The target is a NUDIX hydrolase from Actinomycetes: MMILIAGPYRSGTGDDPELMAANLARLEEAAWPIFQAGHVPMIGEWVALPVLRGAGPERADEIFYPTARRLLQHCDAVLRLPGESTGADQDVKIAQERGIPVYYDLAEIPA

The starting design is a 63-residue minibinder: SRMSDEDFEQFVKYVYAIRMYEVEKAANGGKHSDNFPYSEEEMKEIEKKYMELFKEFMAEEDQ

Folding the sequences together gives this model.
Amino acid sequence: MMILIAGPYRSGTGDDPELMAANLARLEEAAWPIFQAGHVPMIGEWVALPVLRGAGPERADEIFYPTARRLLQHCDAVLRLPGESTGADQDVKIAQERGIPVYYDLAEIPA
Amino acid sequence: SRMSDEDFEQFVKYVYAIRMYEVEKAANGGKHSDNFPYSEEEMKEIEKKYMELFKEFMAEEDQ
């Protein structure tokens, strides 16, 4: 399966680069267990950030949300990590609309 | 129209390579490391191909 890891990135950070980097690292901590279970990890920020650096931070919503929506067309599931995140809540809503599973713990993901 | 499965698979490989390159450069003073699997020239080509596929990806219609 391709599994989108959804969770906080910008939420609660005040756009502080160090706090956002810590959030991304937290998302990435789930990637190895997903790979070990025989799946393909995906994080929307991996796709959006190279483009955002060229576009500037004020365009973040123009890039992050369409990127996540299009990625979910290719994903088989979502892993929702804890923490408040409007973006991750939208990812879960899209997953539910498409009828793909949403997991809330790594242990729920089939191997 | 939708990306082919082959183009999307290649796109994902570029996504991974670019993220790892940014991590490696951040650990190396913002510069390419000789320990990275791709040369600086190869990474410039990968970034160019990534942007071509990203345009195709963003042009996909919602389902």
């Amino acid at each position: 399966m391709m599994i989108l890891i959804a969770g906080p990135y910008r939420s609660g950070t005040g756009d502080d680069p160090e706090l956002m980097a810590a959030n991304l690292a937290r998302l990435e901590e789930a990637a190895w267990p997903i790979f070990q279970a025989g799946h393909v990890p995906m994080i929307g920020e991996w796709v959006a950030l190279p483009v955002l650096r060229g576009a500037g931070p004020e365009r973040a919503d123009e890039i992050f949300y369409p990127t996540a929506r299009r990625l979910l067309q290719h994903c088989d599931a979502v892993l929702r990590l804890p923490g408040e995140s409007t973006g991750a809540d939208q990812d879960v809503k899209i997953a539910q609309e498409r009828g793909i599973p949403v997991y809330y713990d790594l242990a729920e993901i089939p191997a | 129209s939708r990306m082919s499965d082959e183009d999307f698979e290649q796109f994902v490989k570029y996504v991974y390579a670019i993220r790892m390159y940014e991590v490696e450069k951040a650990a190396n003073g913002g510069k390419h490391s000789d320990n990275f699997p791709y040369s600086e020239e190869e990474m410039k080509e990968i970034e160019k191909k990534y942007m071509e596929l990203f345009k195709e990806f963003m042009a996909e219609e919602d389902q």

The site is largely helical. The target's Trp46, Val47, Pro50 and Val51 form a nonpolar patch, with Met2 and Met42 on nearby strands, while Thr67, Arg70, Leu71, Gln73 and His74 offer a more mixed surface. The binder lays two helices across this site, and the best design so far serves as the template for each variant. All structures and binding outcomes here are computed, and none has been checked by experiment.

With isoleucine in place of the binder's Val15, predicted affinity stays about level with the template's. Either side chain rests against the target's Trp46 and Val47 from the first helix, so the extra carbon finds no new partner. The binder's Arg2 picks up a hydrogen bond to the backbone of target Gln73, without evident benefit. Valine stays.

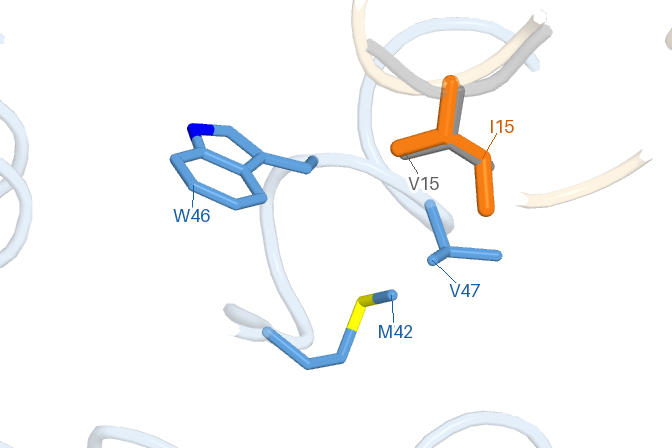
Isoleucine (orange) in place of Val15 (gray), with the target's Met42, Trp46 and Val47 in blue. Only one of the repeated predictions is pictured each time, with dashes for its possible hydrogen bonds; the text counts only contacts that most of the models share.

Given tyrosine in place of Phe57, the binder is predicted to bind worse. In the template this ring, on the second helix, lies against the target's Thr67, Arg70 and Leu71. The variant cannot be placed reliably, so I can only infer that a hydroxyl is awkward to bury there.

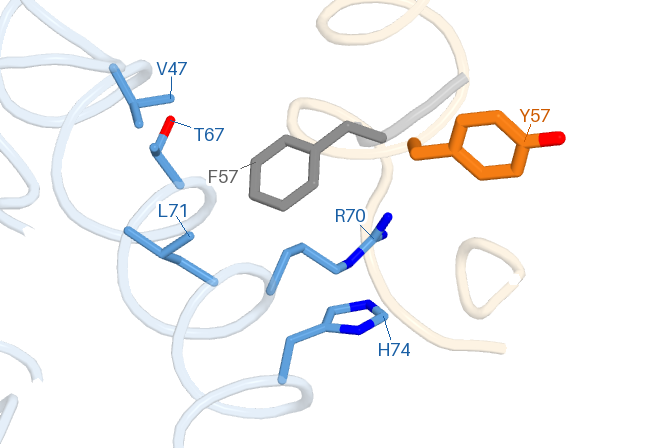
Tyrosine in place of Phe57, near the target's Thr67, Arg70 and Leu71.

The variant with threonine in place of Val15 is expected to bind much as the template does, and is not kept. Threonine has valine's branched shape and still meets the target's Trp46 and Val47, which suggests some tolerance for polarity here.

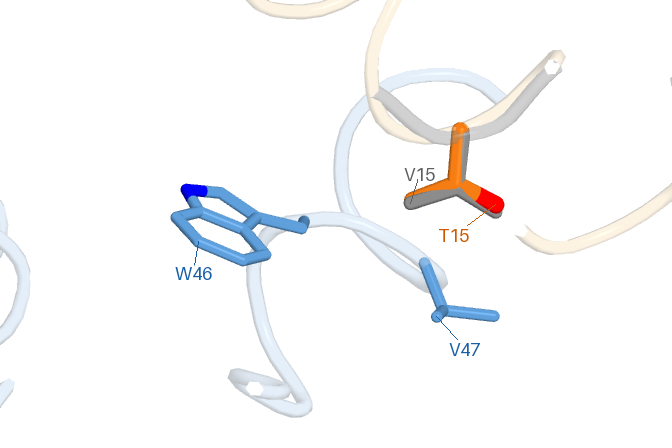
Threonine in place of Val15, beside the target's Trp46 and Val47.

Once aspartate is put in place of Glu22, on the first helix, the modelled interaction is essentially preserved. The shorter acid gives up packing against the target's Arg53 but retains the salt bridge, so charge may matter more than reach. The template is unchanged.

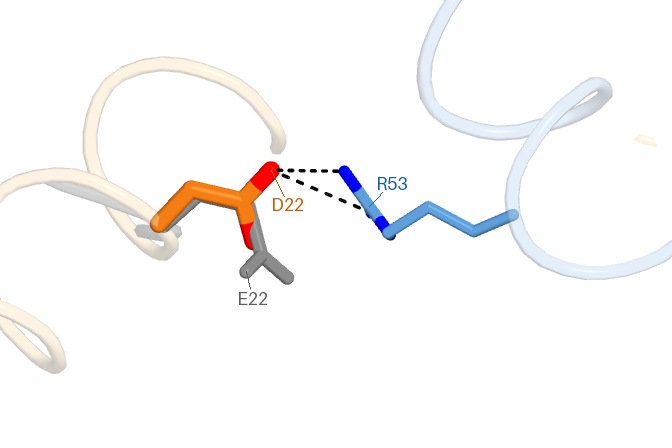
Aspartate in place of Glu22, with the target's Arg53.

With glutamate in place of Phe57, predicted affinity falls. An acid might seem a natural partner for the target's Arg70, but no dependable binding mode emerges. Losing the ring's packing against that arginine, Thr67 and Leu71 probably costs more than a charge can repay.

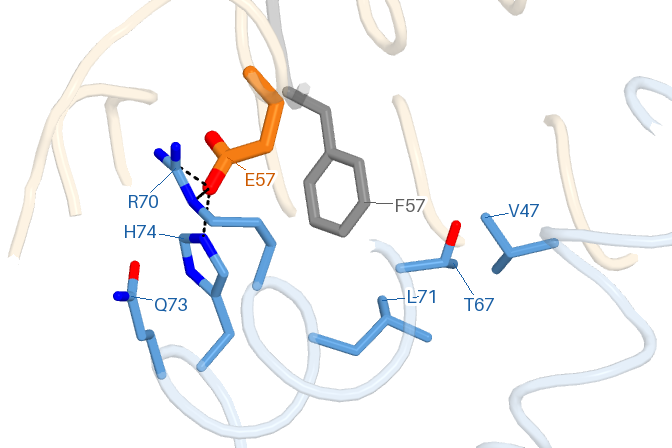
Glutamate in place of Phe57, near the target's Thr67, Arg70, Leu71 and His74.

If the binder takes isoleucine in place of Val12 and tyrosine in place of Phe57, it is expected to bind worse. Val12 ordinarily touches the target's Met2 and Met42, but the variant's contacts are uncertain. Since the tyrosine was unfavorable alone, we learn little about the isoleucine.

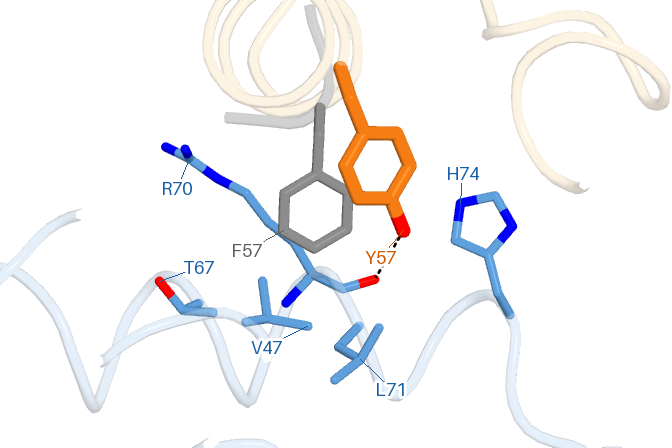
Tyrosine in place of Phe57 in the double variant, with the target's Thr67, Arg70 and Leu71.

The variant with lysine in place of Phe57 is predicted to bind far less avidly than the template. Its placement is unresolved, but a plausible reading is that it both loses the ring's packing and brings a positive charge up to the target's Arg70.

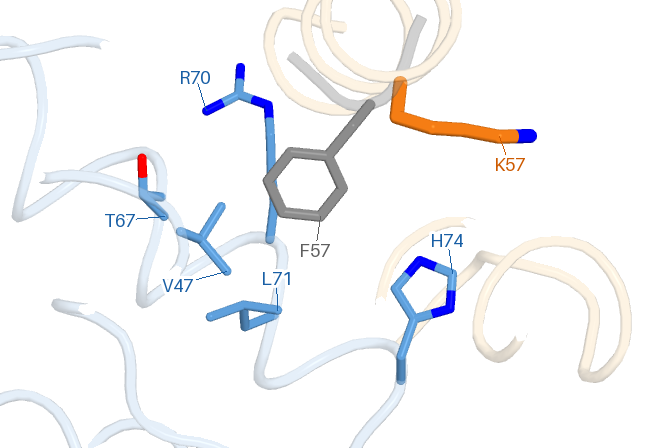
Lysine in place of Phe57, superposed on the template's pose near the target's Arg70 and Leu71.

With methionine in place of Phe54 and aspartate in place of Phe57, the computed interaction is badly undermined. Phe54 covers the target's Val47 and Val51 in the template, so the second helix loses neighboring rings together. There is no trustworthy model of the complex, and the damage cannot be divided between the substitutions.

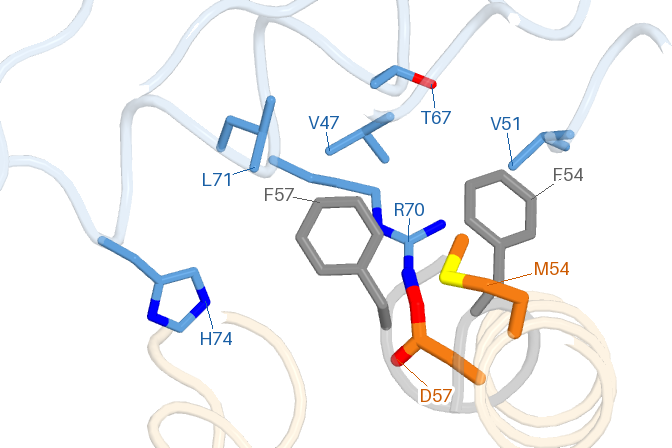
Methionine in place of Phe54 and aspartate in place of Phe57, with the target's Val47, Val51, Arg70 and Leu71.

For valine in place of Arg19 together with arginine in place of Phe57, predicted affinity drops steeply. Valine cannot reproduce Arg19's salt bridge to the target's Glu28 and may not reach Trp46 as the arginine does, while position 57 again carries a charge. Either could hurt, and the pose is too uncertain to say which.

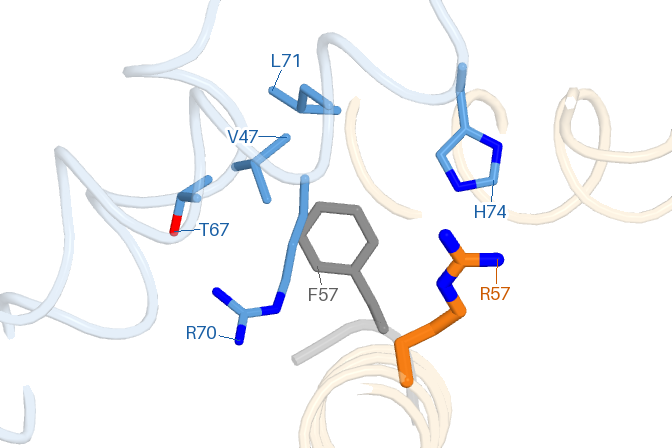
Arginine in place of Phe57, superposed on the template's pose near the target's Thr67, Arg70 and Leu71.

Given phenylalanine in place of Tyr50, the binder is predicted to bind better. The tyrosine, on the second helix, donates a hydrogen bond to the backbone of target Val47. Without the hydroxyl, the ring settles onto the target's Val47, Pro50 and Val51, although the binder's Met51 eases away from Val51. On so nonpolar a patch, packing appears to be worth more than the hydrogen bond. This variant becomes the template.

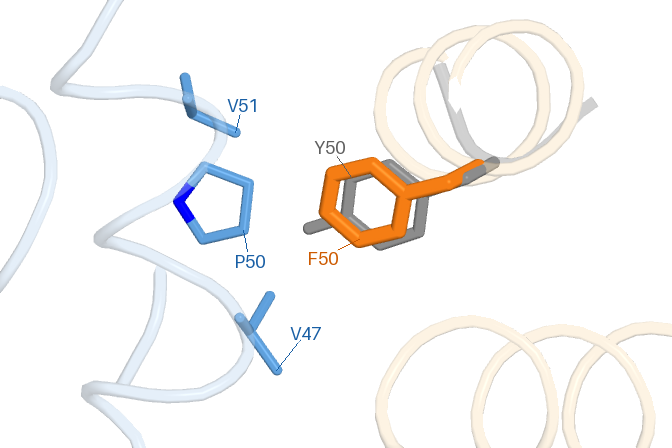
Phenylalanine in place of Tyr50, with the target's Val47, Pro50 and Val51.

The variant with glutamine in place of Tyr16 and asparagine in place of Arg19 is expected to bind far less avidly than this new template. Both original residues lean on the target's Trp46, with Tyr16 also hydrogen bonding to the backbone of target Pro41, and Arg19 touching target Leu24 and pairing with Glu28. The smaller amides probably cannot maintain this network, though no reliable pose is available to show it.

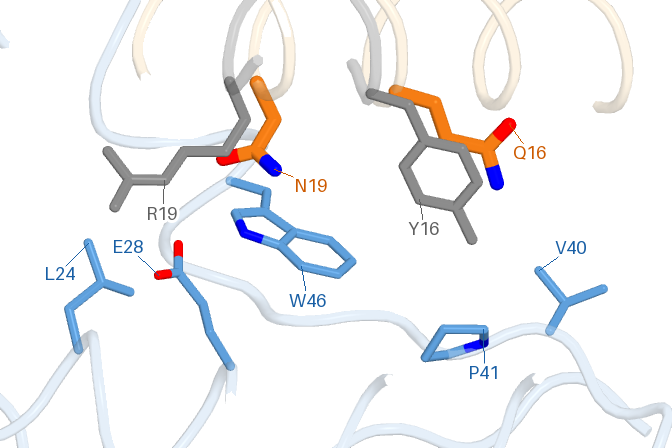
Glutamine in place of Tyr16 and asparagine in place of Arg19, near the target's Glu28, Pro41 and Trp46.

Once tyrosine is put in place of Phe54 and leucine in place of Phe57, the modelled interaction is greatly strengthened. Tyr54 keeps the contacts with the target's Val47 and Val51 and also reaches Thr67, packing against it and forming a hydrogen bond. Leu57 lets go of that threonine but stays against target Arg70 and Leu71, so the position need not be aromatic.

Elsewhere, the binder's Phe8, Met58 and Glu60 gain contacts with the target's Leu71, Thr67 and Gln73 respectively, while Met58 loses its backbone hydrogen bond to target Arg70. The smaller leucine may make room for the hydroxyl, but neither substitution is tested alone. Both are carried forward.

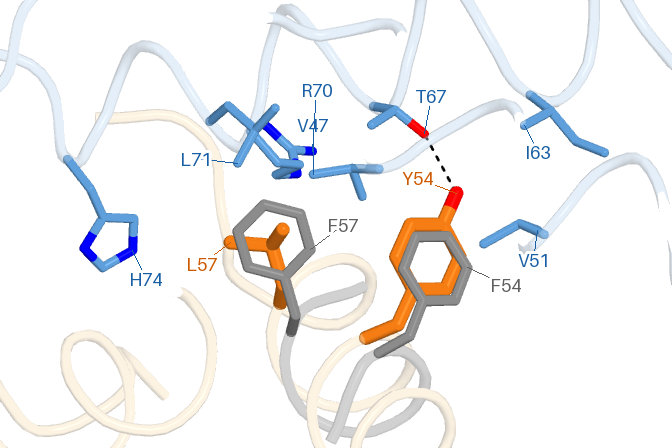
Tyrosine in place of Phe54 and leucine in place of Phe57, with the target's Val47, Val51, Thr67, Arg70 and Leu71.

With histidine in place of Leu57, predicted affinity falls sharply. Packing against the target's Arg70 and Leu71 gives way to a backbone hydrogen bond with Arg70. The binder's Met58 also leaves target Pro66 and Thr67, and its Glu60 releases target Gln73, although its Met51 regains target Val51. A polar ring seems to unseat this end of the helix.

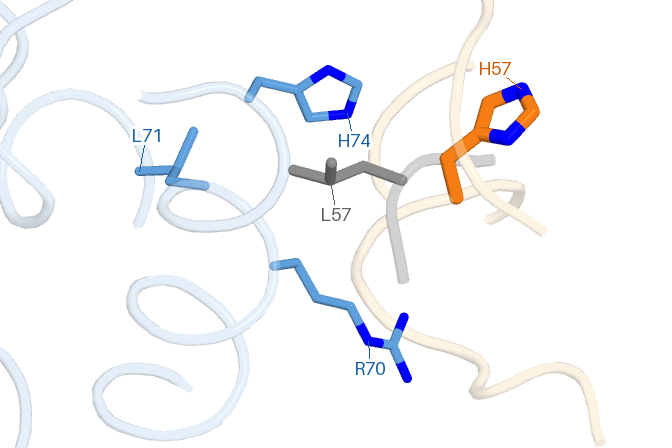
Histidine in place of Leu57, with the target's Arg70, Leu71 and His74.

If the binder takes glutamine in place of Met51 and arginine in place of Leu57, it is expected to bind far worse. It adopts a different pose, in which neither new residue holds a lasting contact. Met51 only grazes the target's Val51 in the template, so I suspect the loss of leucine against target Arg70 and Leu71, though the pair cannot establish that.

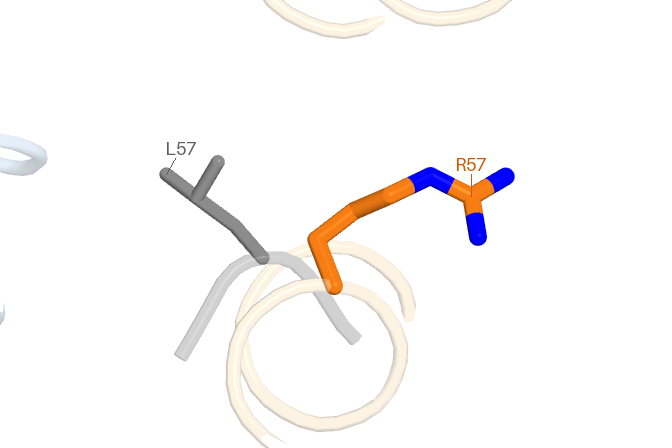
Arginine in place of Leu57, with the template superposed on the new pose and no target residue near enough to draw.

The variant with methionine in place of Arg2 is predicted to bind more avidly than the template. In the binder's N-terminal loop, arginine hydrogen bonds to the backbone of target Gln73 and rests on His74, whereas methionine packs against both. A flexible, uncharged side chain may be easier to bury against this surface. The substitution is kept.

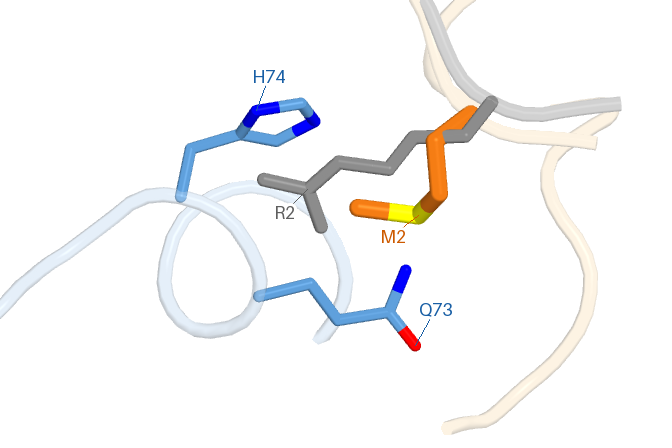
Methionine in place of Arg2, beside the target's Gln73 and His74.

With lysine in place of Asn35, the computed interaction is about the same. Neither residue engages the target steadily from this binder loop. The binder's Met2 slips off target Gln73 at no apparent cost, and asparagine stays.

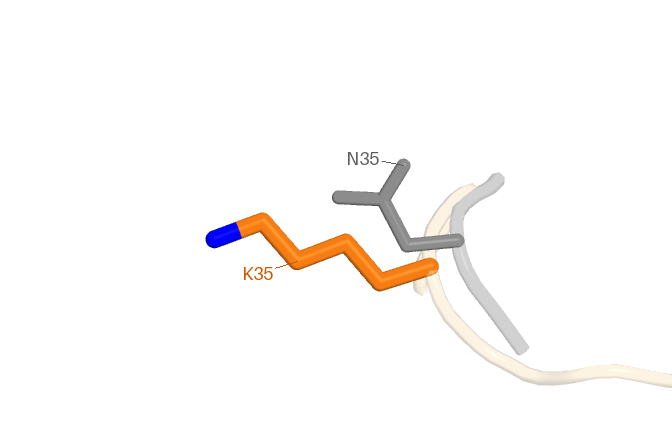
Lysine in place of Asn35, with no target residue near enough to draw.

The best design carries Met2, Phe50, Tyr54 and Leu57, has a confidently modelled interface, and is predicted to bind far better than the starting design: SMMSDEDFEQFVKYVYAIRMYEVEKAANGGKHSDNFPYSEEEMKEIEKKFMELYKELMAEEDQ

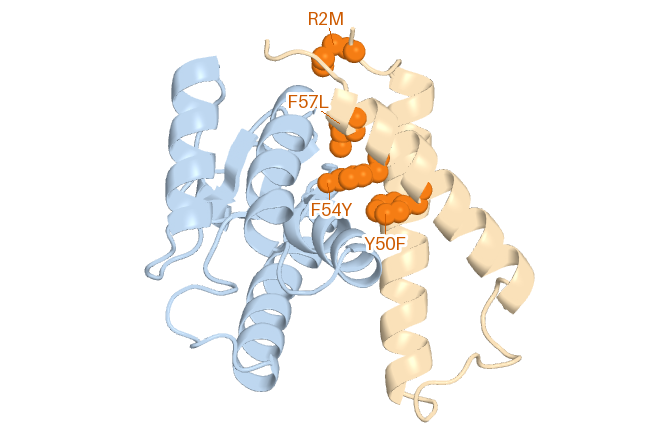
The final complex, with the target pale blue, the binder pale orange and the substituted side chains as orange spheres.

The predictions favor a binder that covers the target's Val47, Pro50 and Val51 with rings: phenylalanine at 50, and tyrosine at 54, where the hydroxyl has a partner in target Thr67. Binder position 57 wants a nonpolar side chain against target Arg70 and Leu71, and the best combination seen is leucine alongside Tyr54. Methionine is preferred to arginine at binder position 2.

On the binder's first helix, Phe8, Phe11, Val12 and Ile18 supply nonpolar packing. The predictions favor keeping Tyr16 and Arg19 against the target's Pro41, Trp46 and Glu28, though neither was changed alone. Binder position 15 accepts valine, isoleucine or threonine, and 22 accepts either acid. The clearest thing to avoid is a charge or polar group at 57, since every variant carrying one is predicted to bind worse.